Side-chain changes in a minibinder against SoxY

The starting design was an 83-residue minibinder modelled against SoxY, a thiosulfate oxidation carrier protein from an unclassified Bradyrhizobium.

Target sequence: MDLVKQLTGKTPTASDRLHLVMPRSFPNGYTVPLTLAIDSPMTEADHVRHVSVLAPRNPLIEVATFHFLPQRSEPRVSTRIRLAEPQYVLAMAEMNDGTLLMTETWVEVATNGCK

Starting binder sequence: QTAKEEIKKFSDVYIGKYNEDNGAIPYFSPEEKNKYIGVIIKDKNGEIRKRITFVLKEDVEIDEELLKEILEKLKEIIKELEQ

Here is the predicted structure of the unmutated complex.
């Protein structure tokens, strides 16, 4: 929560409109699957502007920010990200009215270093 | 394209496709159908400040009208990042 406020200056709202789907466990941290979806018609009046993915235990915490354009984007991304270690992965979406939505999920990954 | 050239002139802004230019964008799943335009914004020391990916439907043509729209969005983002 404090990390999101430090990055955005806003207090996010936990929301079931923002869906972050990742495997509970994955055999390595290099290419962990991630699906984002936002419940929105993607009209001028109701659309997502962007979604940021945060991995607090990664060297670069803000993994990526995905920007969407109404009528030109589906409010969905299927990608893969790197996770340095097991952690909660956070997604935060800014809607066109300025509302900041947030969700998080735990992801267990094998560490890539020496053990 | 004129908008494409303007995007490339933006200070500390890079345009890449699919992570091929520098690996700065998350790797995409093979099943992903979207088109992407990725931009990396760096600070004065060359450190990455922002990784921006525009997500576009598979059937969207990347034409001058779209690039102008993206350019305006990039200008807004850069303005917010300048101190």
């Amino acid at each position: 929560m404090d990390l999101v406020k430090q990055l955005t200056g806003k207090t996010p709202t936990a929301s079931d409109r923002l869906h972050l789907v990742m495997p509970r466990s994955f055999p390595n941290g290099y290419t962990v699957p991630l699906t984002l979806a936002i419940d929105s018609p993607m009209t001028e009046a109701d659309h997502v502007r962007h979604v940021s993915v945060l991995a607090p235990r990664n060297p670069l915490i803000e993994v990526a920010t995905f920007h969407f354009l109404p009528q030109r984007s589906e409010p969905r991304v299927s990608t893969r990200i790197r996770l340095a270690e097991p952690q909660y992965v956070l997604a935060m979406a800014e809607m066109n009215d300025g509302t900041l939505l947030m969700t998080e999920t735990w992801v267990e990954v094998a560490t890539n270093g020496c053990k | 394209q004129t908008a494409k050239e303007e995007i490339k002139k933006f200070s500390d802004v890079y345009i890449g496709k699919y992570n091929e230019d520098n690996g700065a964008i998350p790797y995409f799943s093979p099943e992903e159908k979207n088109k992407y335009i990725g931009v990396i914004i760096k600070d004065k020391n060359g450190e990455i400040r922002k990784r921006i990916t525009f997500v576009l439907k598979e059937d969207v043509e990347i034409d001058e009208e779209l690039l102008k729209e993206i350019l305006e969005k990039l200008k807004e983002i850069i303005k917010e990042l300048e101190q």

The binder's third strand paired with a target strand, with binder Arg51, Thr53 and Val55 making backbone hydrogen bonds to target Thr65 and His67. Binder Lys57, Val60 and the second helix gathered around target Arg72, while binder Tyr27, Glu32 and Asn34 met the target segment from Arg76 to Arg80. All structures and outcomes here were computed, and none was measured in an assay. Each mutant was made from the best binder so far, the current lead, and compared with it.

Mutant 1 changed Ala24 to Gly and Thr53 to Ile, and its predicted association with the target improved. Position 24 had no steady contact in either form. Ile53 kept threonine's backbone bonds and its place against target Phe66, and binder Arg51 gained contact with target Ala64. Isoleucine preserves the branching that favors a strand while replacing a hydroxyl with hydrocarbon, which may suit an aromatic neighbor, although the changes were not tested separately. This mutant became the current lead.

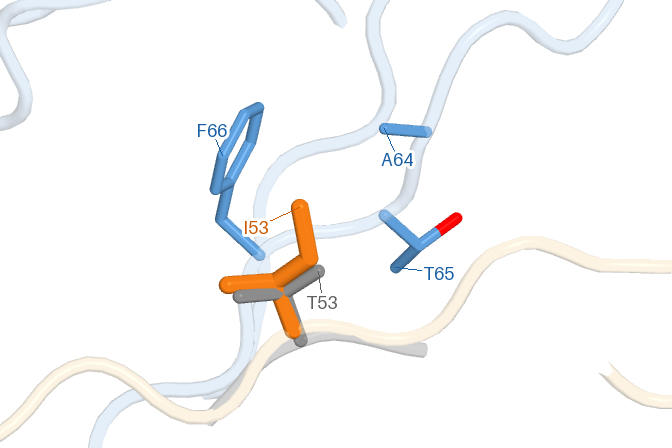
Thr53 to Ile beside target Ala64, Thr65 and Phe66, with the old side chain gray, the new one orange and target residues blue. Only one of the repeated predictions is pictured each time, with dashes for its possible hydrogen bonds; the discussion ignores those that don't recur across predictions.

Introducing Ser29 to Thr, Ile48 to Arg and Leu66 to His raised predicted binding. Helix residue His66 still lay against target Arg72 and added a hydrogen bond that leucine's side chain cannot make. Loop residue Thr29 grazed target Ser78, Arg48 gave up isoleucine's contact with target Leu60, and binder Leu56 settled against target Leu69. The new hydrogen bond was a plausible but unproven contributor. All three changes were carried into the current lead.

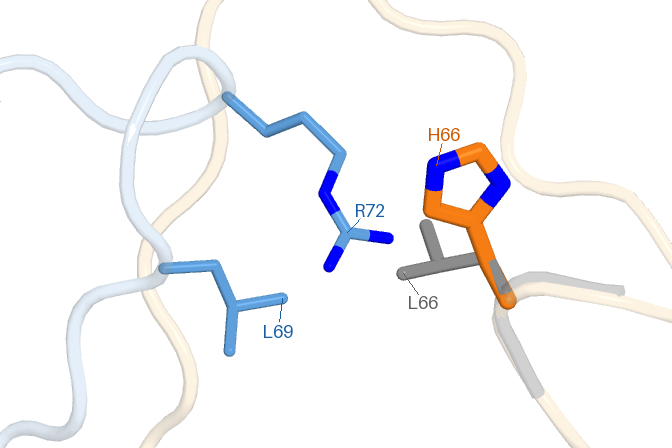
Leu66 to His, with target Leu69 and Arg72.

Once Ile25 to Trp, Tyr27 to His and Glu32 to Tyr were made, the binder was predicted to grip far more loosely than the current lead. Trp25 lay against target Arg80 instead of Arg82, and His27 lost tyrosine's hold on target Thr31, Thr79 and Arg80. Tyr32 still touched target Arg76, but without glutamate's salt bridge or its hydrogen bond to the target Ser78 backbone. Bulk probably could not substitute for these polar contacts.

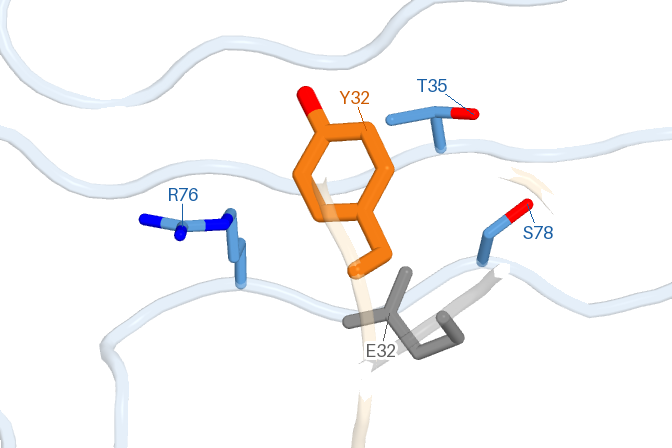
Glu32 to Tyr, with target Thr35, Arg76 and Ser78 and the old binder overlaid on the new pose.

In mutant 4, Pro26 to Ile with Arg48 to Ile appeared to compromise modelled binding severely. Proline had rested on target Phe66 and Thr79, whereas Ile26 found no steady partner. Ile48 regained target Leu60 and binder Glu65 formed a salt bridge with target Arg72, but binder Leu56 left target Leu69. Proline restricts the backbone, so it may have been holding its loop in a shape that fitted the target.

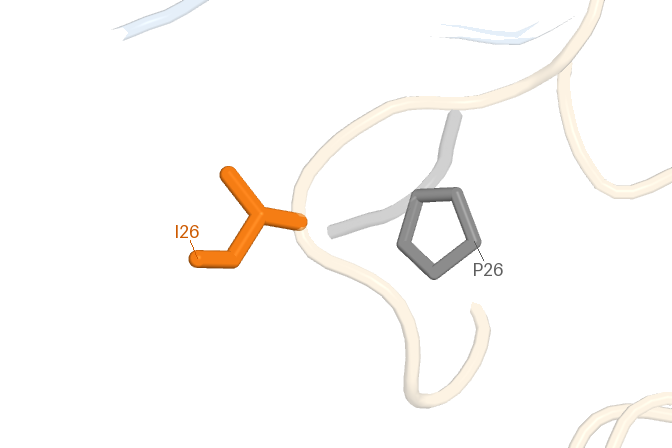
Pro26 to Ile, with the old binder overlaid on the new pose and no target residue near enough to draw.

Given Thr29 to Ser and Arg48 to Ile, mutant 5 was expected to fall far short of the current lead. These reversions gave Ser29 a hydrogen bond to target Ser78 and returned Ile48 to target Leu60, while binder Pro26 lost target Phe66 and binder Leu56 lost target Leu69. His66 was still present, which suggested that Thr29, Arg48 or both mattered, although their own contacts did not explain why.

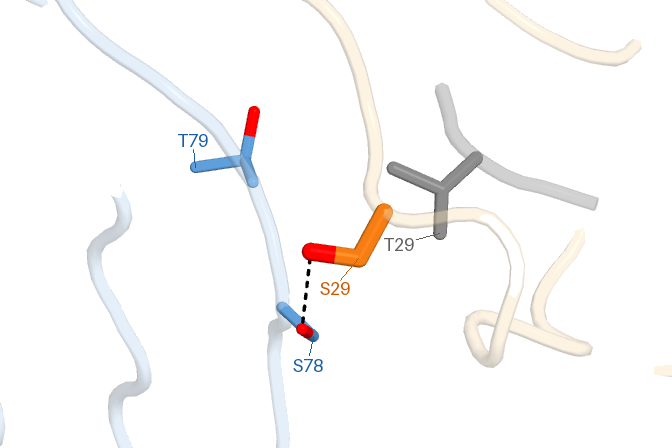
Thr29 to Ser, with target Ser78 and Thr79.

Against the current lead, Phe54 to Ser, Val55 to Phe and Lys57 to Pro were predicted to leave a much poorer binder. No reliable placement emerged, so the new contacts could not be read. Phe54 had covered target His67, and Val55 had nestled among target Phe66, Phe68 and Val77, where a ring might not fit. Proline also lacks the backbone NH available to Lys57 for pairing with target Arg72.

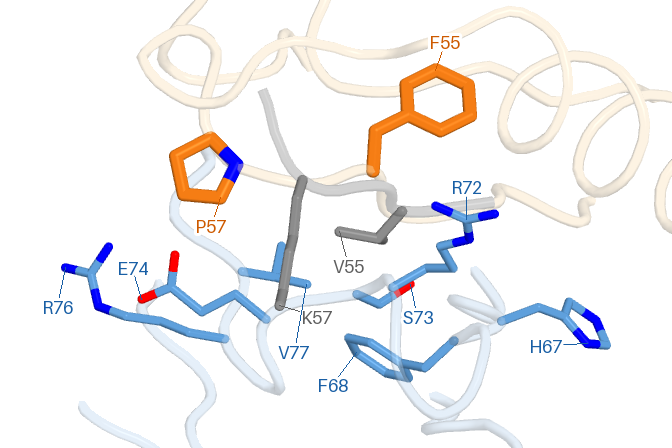
Val55 to Phe and Lys57 to Pro, with target His67, Phe68, Arg72, Ser73, Glu74, Arg76 and Val77.

With Pro26 to Ile and Arg49 to Glu, predicted association deteriorated sharply. Ile26 only brushed target Ala64, Thr79 and Arg80, without proline's contact with target Phe66. Strand position 49 stayed against target Leu60 despite its reversed charge, and binder Leu56 lost target Leu69. The result was consistent with a preference for proline at 26, though a second change again accompanied it.

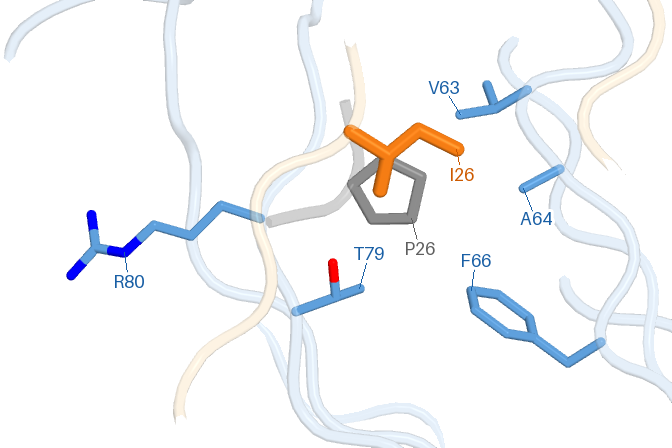
Pro26 to Ile, with target Val63, Ala64, Phe66, Thr79 and Arg80.

Introducing Tyr27 to Phe and Glu69 to Asp greatly lowered predicted binding. Phe27 made only glancing contact with target Thr79 and Arg80, losing target Thr31 and the hydrogen bond to Thr79. That bond had come from the binder's backbone, so any role for the missing hydroxyl was presumably indirect. The shorter Asp69 kept the salt bridge to target Arg72, while binder Leu56 again lost target Leu69.

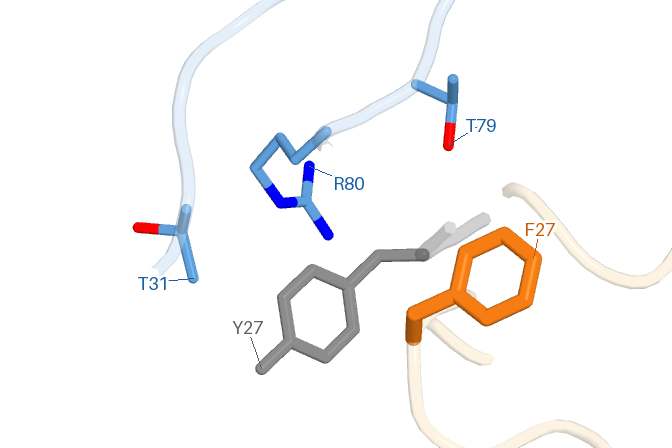
Tyr27 to Phe, with target Thr31, Thr79 and Arg80.

Once Val55 to Ile and Glu69 to Gln were made, the modelled grip was much looser. Ile55 retained all of valine's contacts, but neutral Gln69 lost the salt bridge and only skimmed target Leu69 and Arg72. Binder Lys57 lost its hydrogen bond to target Gln71, and binder Leu56 lost target Leu69. The missing charge may have loosened this region, though crowding by the larger Ile55 could not be excluded.

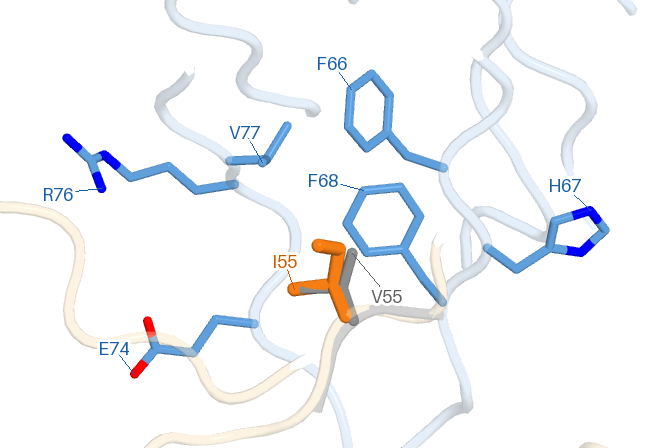
Val55 to Ile, with target Phe66, His67, Phe68, Glu74, Arg76 and Val77.

In mutant 10, Pro26 to Lys, Glu32 to Asp and Asn34 to Ser appeared to weaken predicted binding drastically. Lys26 placed a positive charge near target Arg82, and the shorter Asp32 and Ser34 lost their links to target Arg76 and had no steady contact. The binder shifted, with its Thr29 replacing Tyr27 as the hydrogen-bond partner of target Thr79. Repulsion and reduced reach may both have contributed.

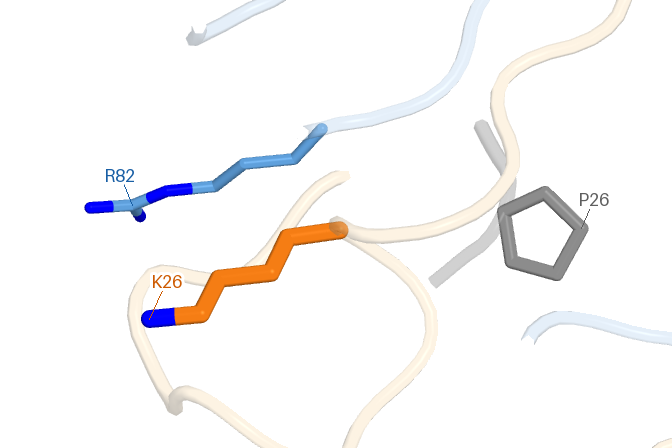
Pro26 to Lys, with target Arg82 and the old binder overlaid on the new pose.

Given Pro26 to Gln, Glu32 to Asp and Tyr36 to Val, mutant 11 was expected to fall short of the current lead. Gln26 traded target Phe66 and Thr79 for Thr31 and a backbone bond with Arg80. Asp32 kept the hydrogen bond to target Ser78 but not the salt bridge to Arg76, and Val36 lost tyrosine's light touch on target Val77 and Ser78. The new and retained hydrogen bonds may explain why the decline was milder than in mutant 10.

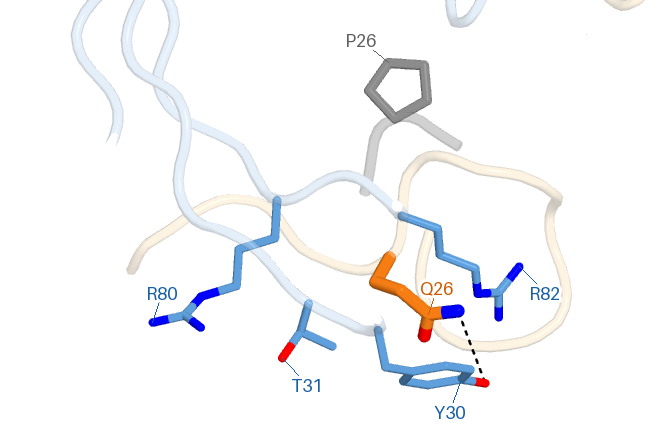
Pro26 to Gln, with target Tyr30, Thr31, Arg80 and Arg82 and the old binder overlaid on the new pose.

Ile25 to Leu with Leu56 to Arg was predicted to leave a far poorer binder. Leu25 lost target Arg82, and Arg56 exchanged a hydrophobic contact with target Leu69 for faint ones with target Arg72, Ser73 and Glu74. The binder moved, and its Glu32 and Asn34 lost their hydrogen bonds to the target backbone. New contacts from binder Tyr36 and Asp63 apparently did not compensate.

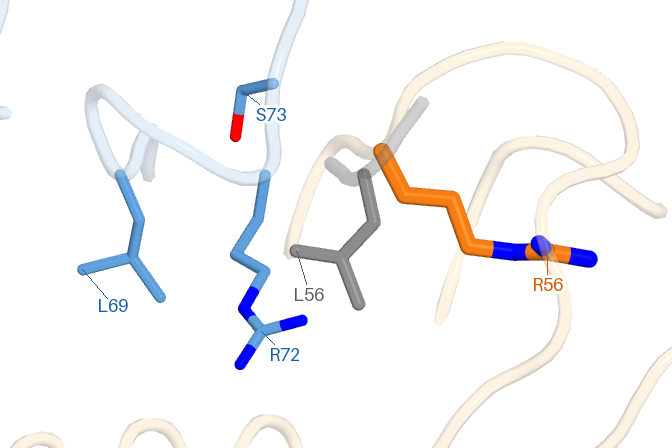
Leu56 to Arg, with target Leu69, Arg72 and Ser73.

With Asn34 to Thr and Arg51 to Phe, modelled association deteriorated steeply. Phe51 preserved arginine's contacts with target Ala64 and Thr65, but Thr34 did not reproduce asparagine's hydrogen bond to the target Arg76 backbone. The binder slid, taking its Pro26 off target Phe66 and its Tyr27 off target Thr79 and Arg80. Asparagine's amide may have helped to fix this side of the interface.

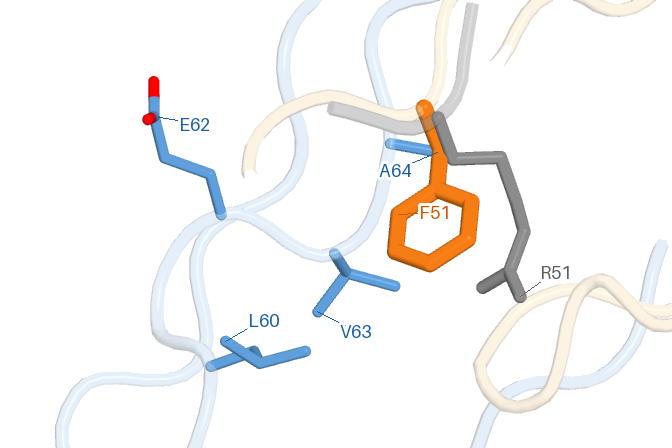
Arg51 to Phe, with target Leu60, Glu62, Val63 and Ala64.

Introducing Ile53 to Val and Lys57 to Pro lowered predicted binding by a wide margin. Val53 kept the strand pairing and its contact with target Phe66. Pro57 still touched target Arg72 and Ser73, but lost Glu74 and the hydrogen bonds to Gln71 and Arg72, as might be expected without lysine's amine and backbone NH. Binder Val60 also left target Arg72, and binder Pro26 left target Phe66.

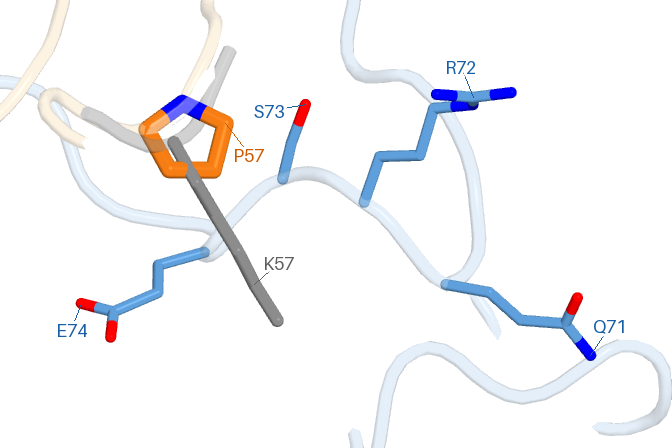
Lys57 to Pro, with target Gln71, Arg72, Ser73 and Glu74.

Once Ile53 to Val, Leu56 to Glu and Lys73 to Ile were made, the predicted grip was far looser. Val53 again kept its contacts. Target Leu69, previously flanked by binder Leu56 and Lys73, lost the first and was only grazed by Ile73. Binder Pro26 left target Phe66, and binder Glu32 and Asn34 lost their hydrogen bonds to the target backbone. Charge of either sign at 56 seemed a poor match for the target leucine.

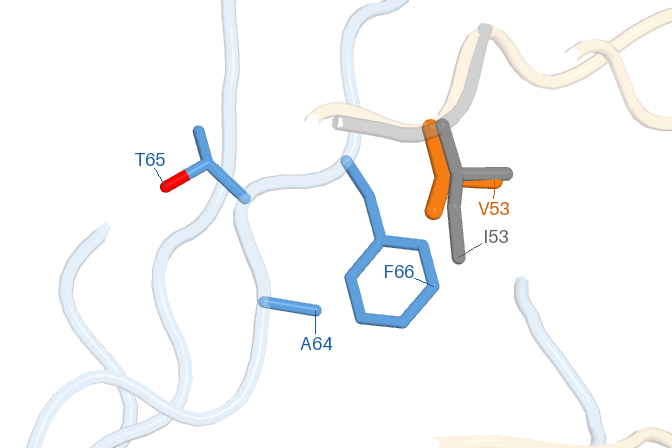
Ile53 to Val, with target Ala64, Thr65 and Phe66.

In mutant 16, Arg49 to Leu, Phe54 to Thr and Lys57 to Asp appeared to compromise modelled binding heavily. The binder could not be placed with confidence, so any explanation rested on the old contacts. Threonine removed the ring that had lain on target His67, and aspartate put a short, negative side chain where lysine had reached target Glu74. Arg49 had rested on target Leu60.

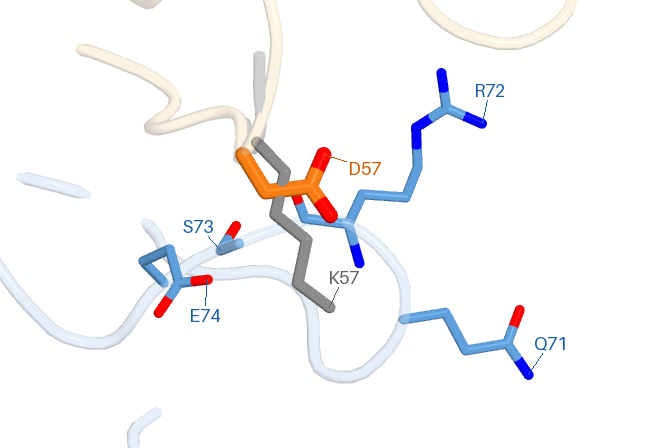
Lys57 to Asp, with target Gln71, Arg72, Ser73 and Glu74.

Given Glu32 to Lys and Lys73 to Arg, mutant 17 was expected to bind far less well than the current lead. Lys32 reversed the charge that had paired with target Arg76 and lost steady contact, while binder Asn34 lost its bond to the same residue. Arg73 left target Leu69 and hydrogen-bonded to target His67 and the backbones of target Arg49 and Phe68, but came close to the positive charge of that arginine. Unfavorable charges may have outweighed the added bonds.

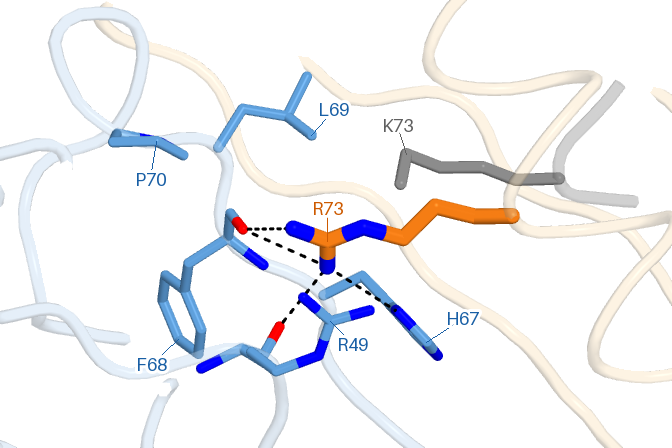
Lys73 to Arg, with target Arg49, His67, Phe68, Leu69 and Pro70.

Against the current lead, Ile53 to Tyr and Phe54 to His were predicted to leave a much weaker binder. Tyr53 kept the strand pairing and spread over target Ala64 and Phe66, while His54 made only slight contact with target His67. Binder Tyr36 gained target Phe66, Val77 and Ser78, as binder Pro26 lost Phe66 and binder Glu32 and Asn34 lost their hydrogen bonds to the target backbone. The larger residue at 53 may have disturbed the neighboring loop.

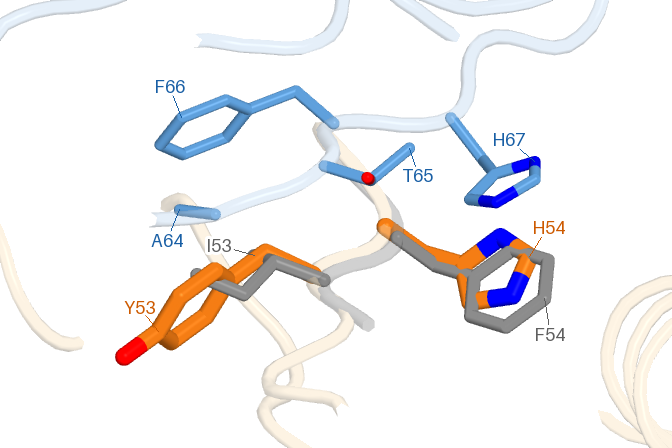
Ile53 to Tyr and Phe54 to His, with target Ala64, Thr65, Phe66 and His67.

The best design overall was mutant 2, carrying Gly24, Thr29, Arg48, Ile53 and His66. It had a confidently modelled interface and was predicted to bind far better than the starting design.

Final binder sequence: QTAKEEIKKFSDVYIGKYNEDNGGIPYFTPEEKNKYIGVIIKDKNGERRKRIIFVLKEDVEIDEEHLKEILEKLKEIIKELEQ

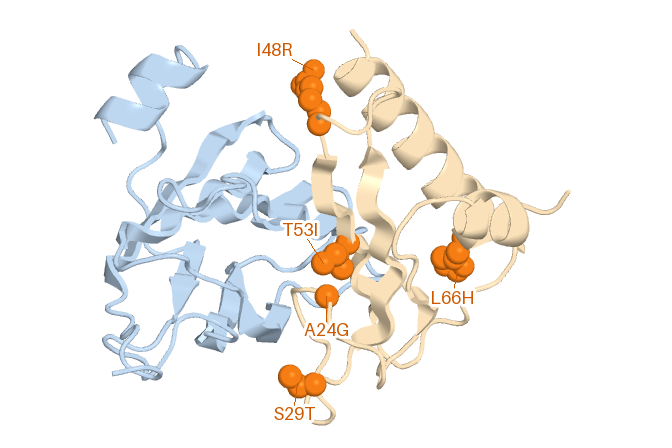
The final complex, with the target pale blue, the binder pale orange and side chains that differ from the start as orange spheres.

Because every mutant combined changes, the preferences at single positions remain inferences. The predictions favored a binder strand paired with target Thr65 and His67, carrying branched hydrophobic Ile53 and Val55 against target Phe66, aromatic Phe54 on target His67, and Leu56 with helix residue Lys73 around target Leu69. Around target Arg72 they favored Lys57 with its free backbone NH, hydrogen-bonding His66 and acidic Glu69. On the other flank they favored rigid Pro26, aromatic Tyr27, and the reach of Glu32 and Asn34 toward target Arg76 and Ser78. Thr29 and Arg48 were best kept together despite their sparse contacts.

The predictions disfavored proline or aspartate at binder position 57, charge at 56, small or polar residues at 54, replacement of Pro26, and new positive charges near the target's arginines. Even conservative changes accompanied large predicted losses, and new contacts did not rescue mutants that lost their hold on target Phe66, Leu69 or Arg76.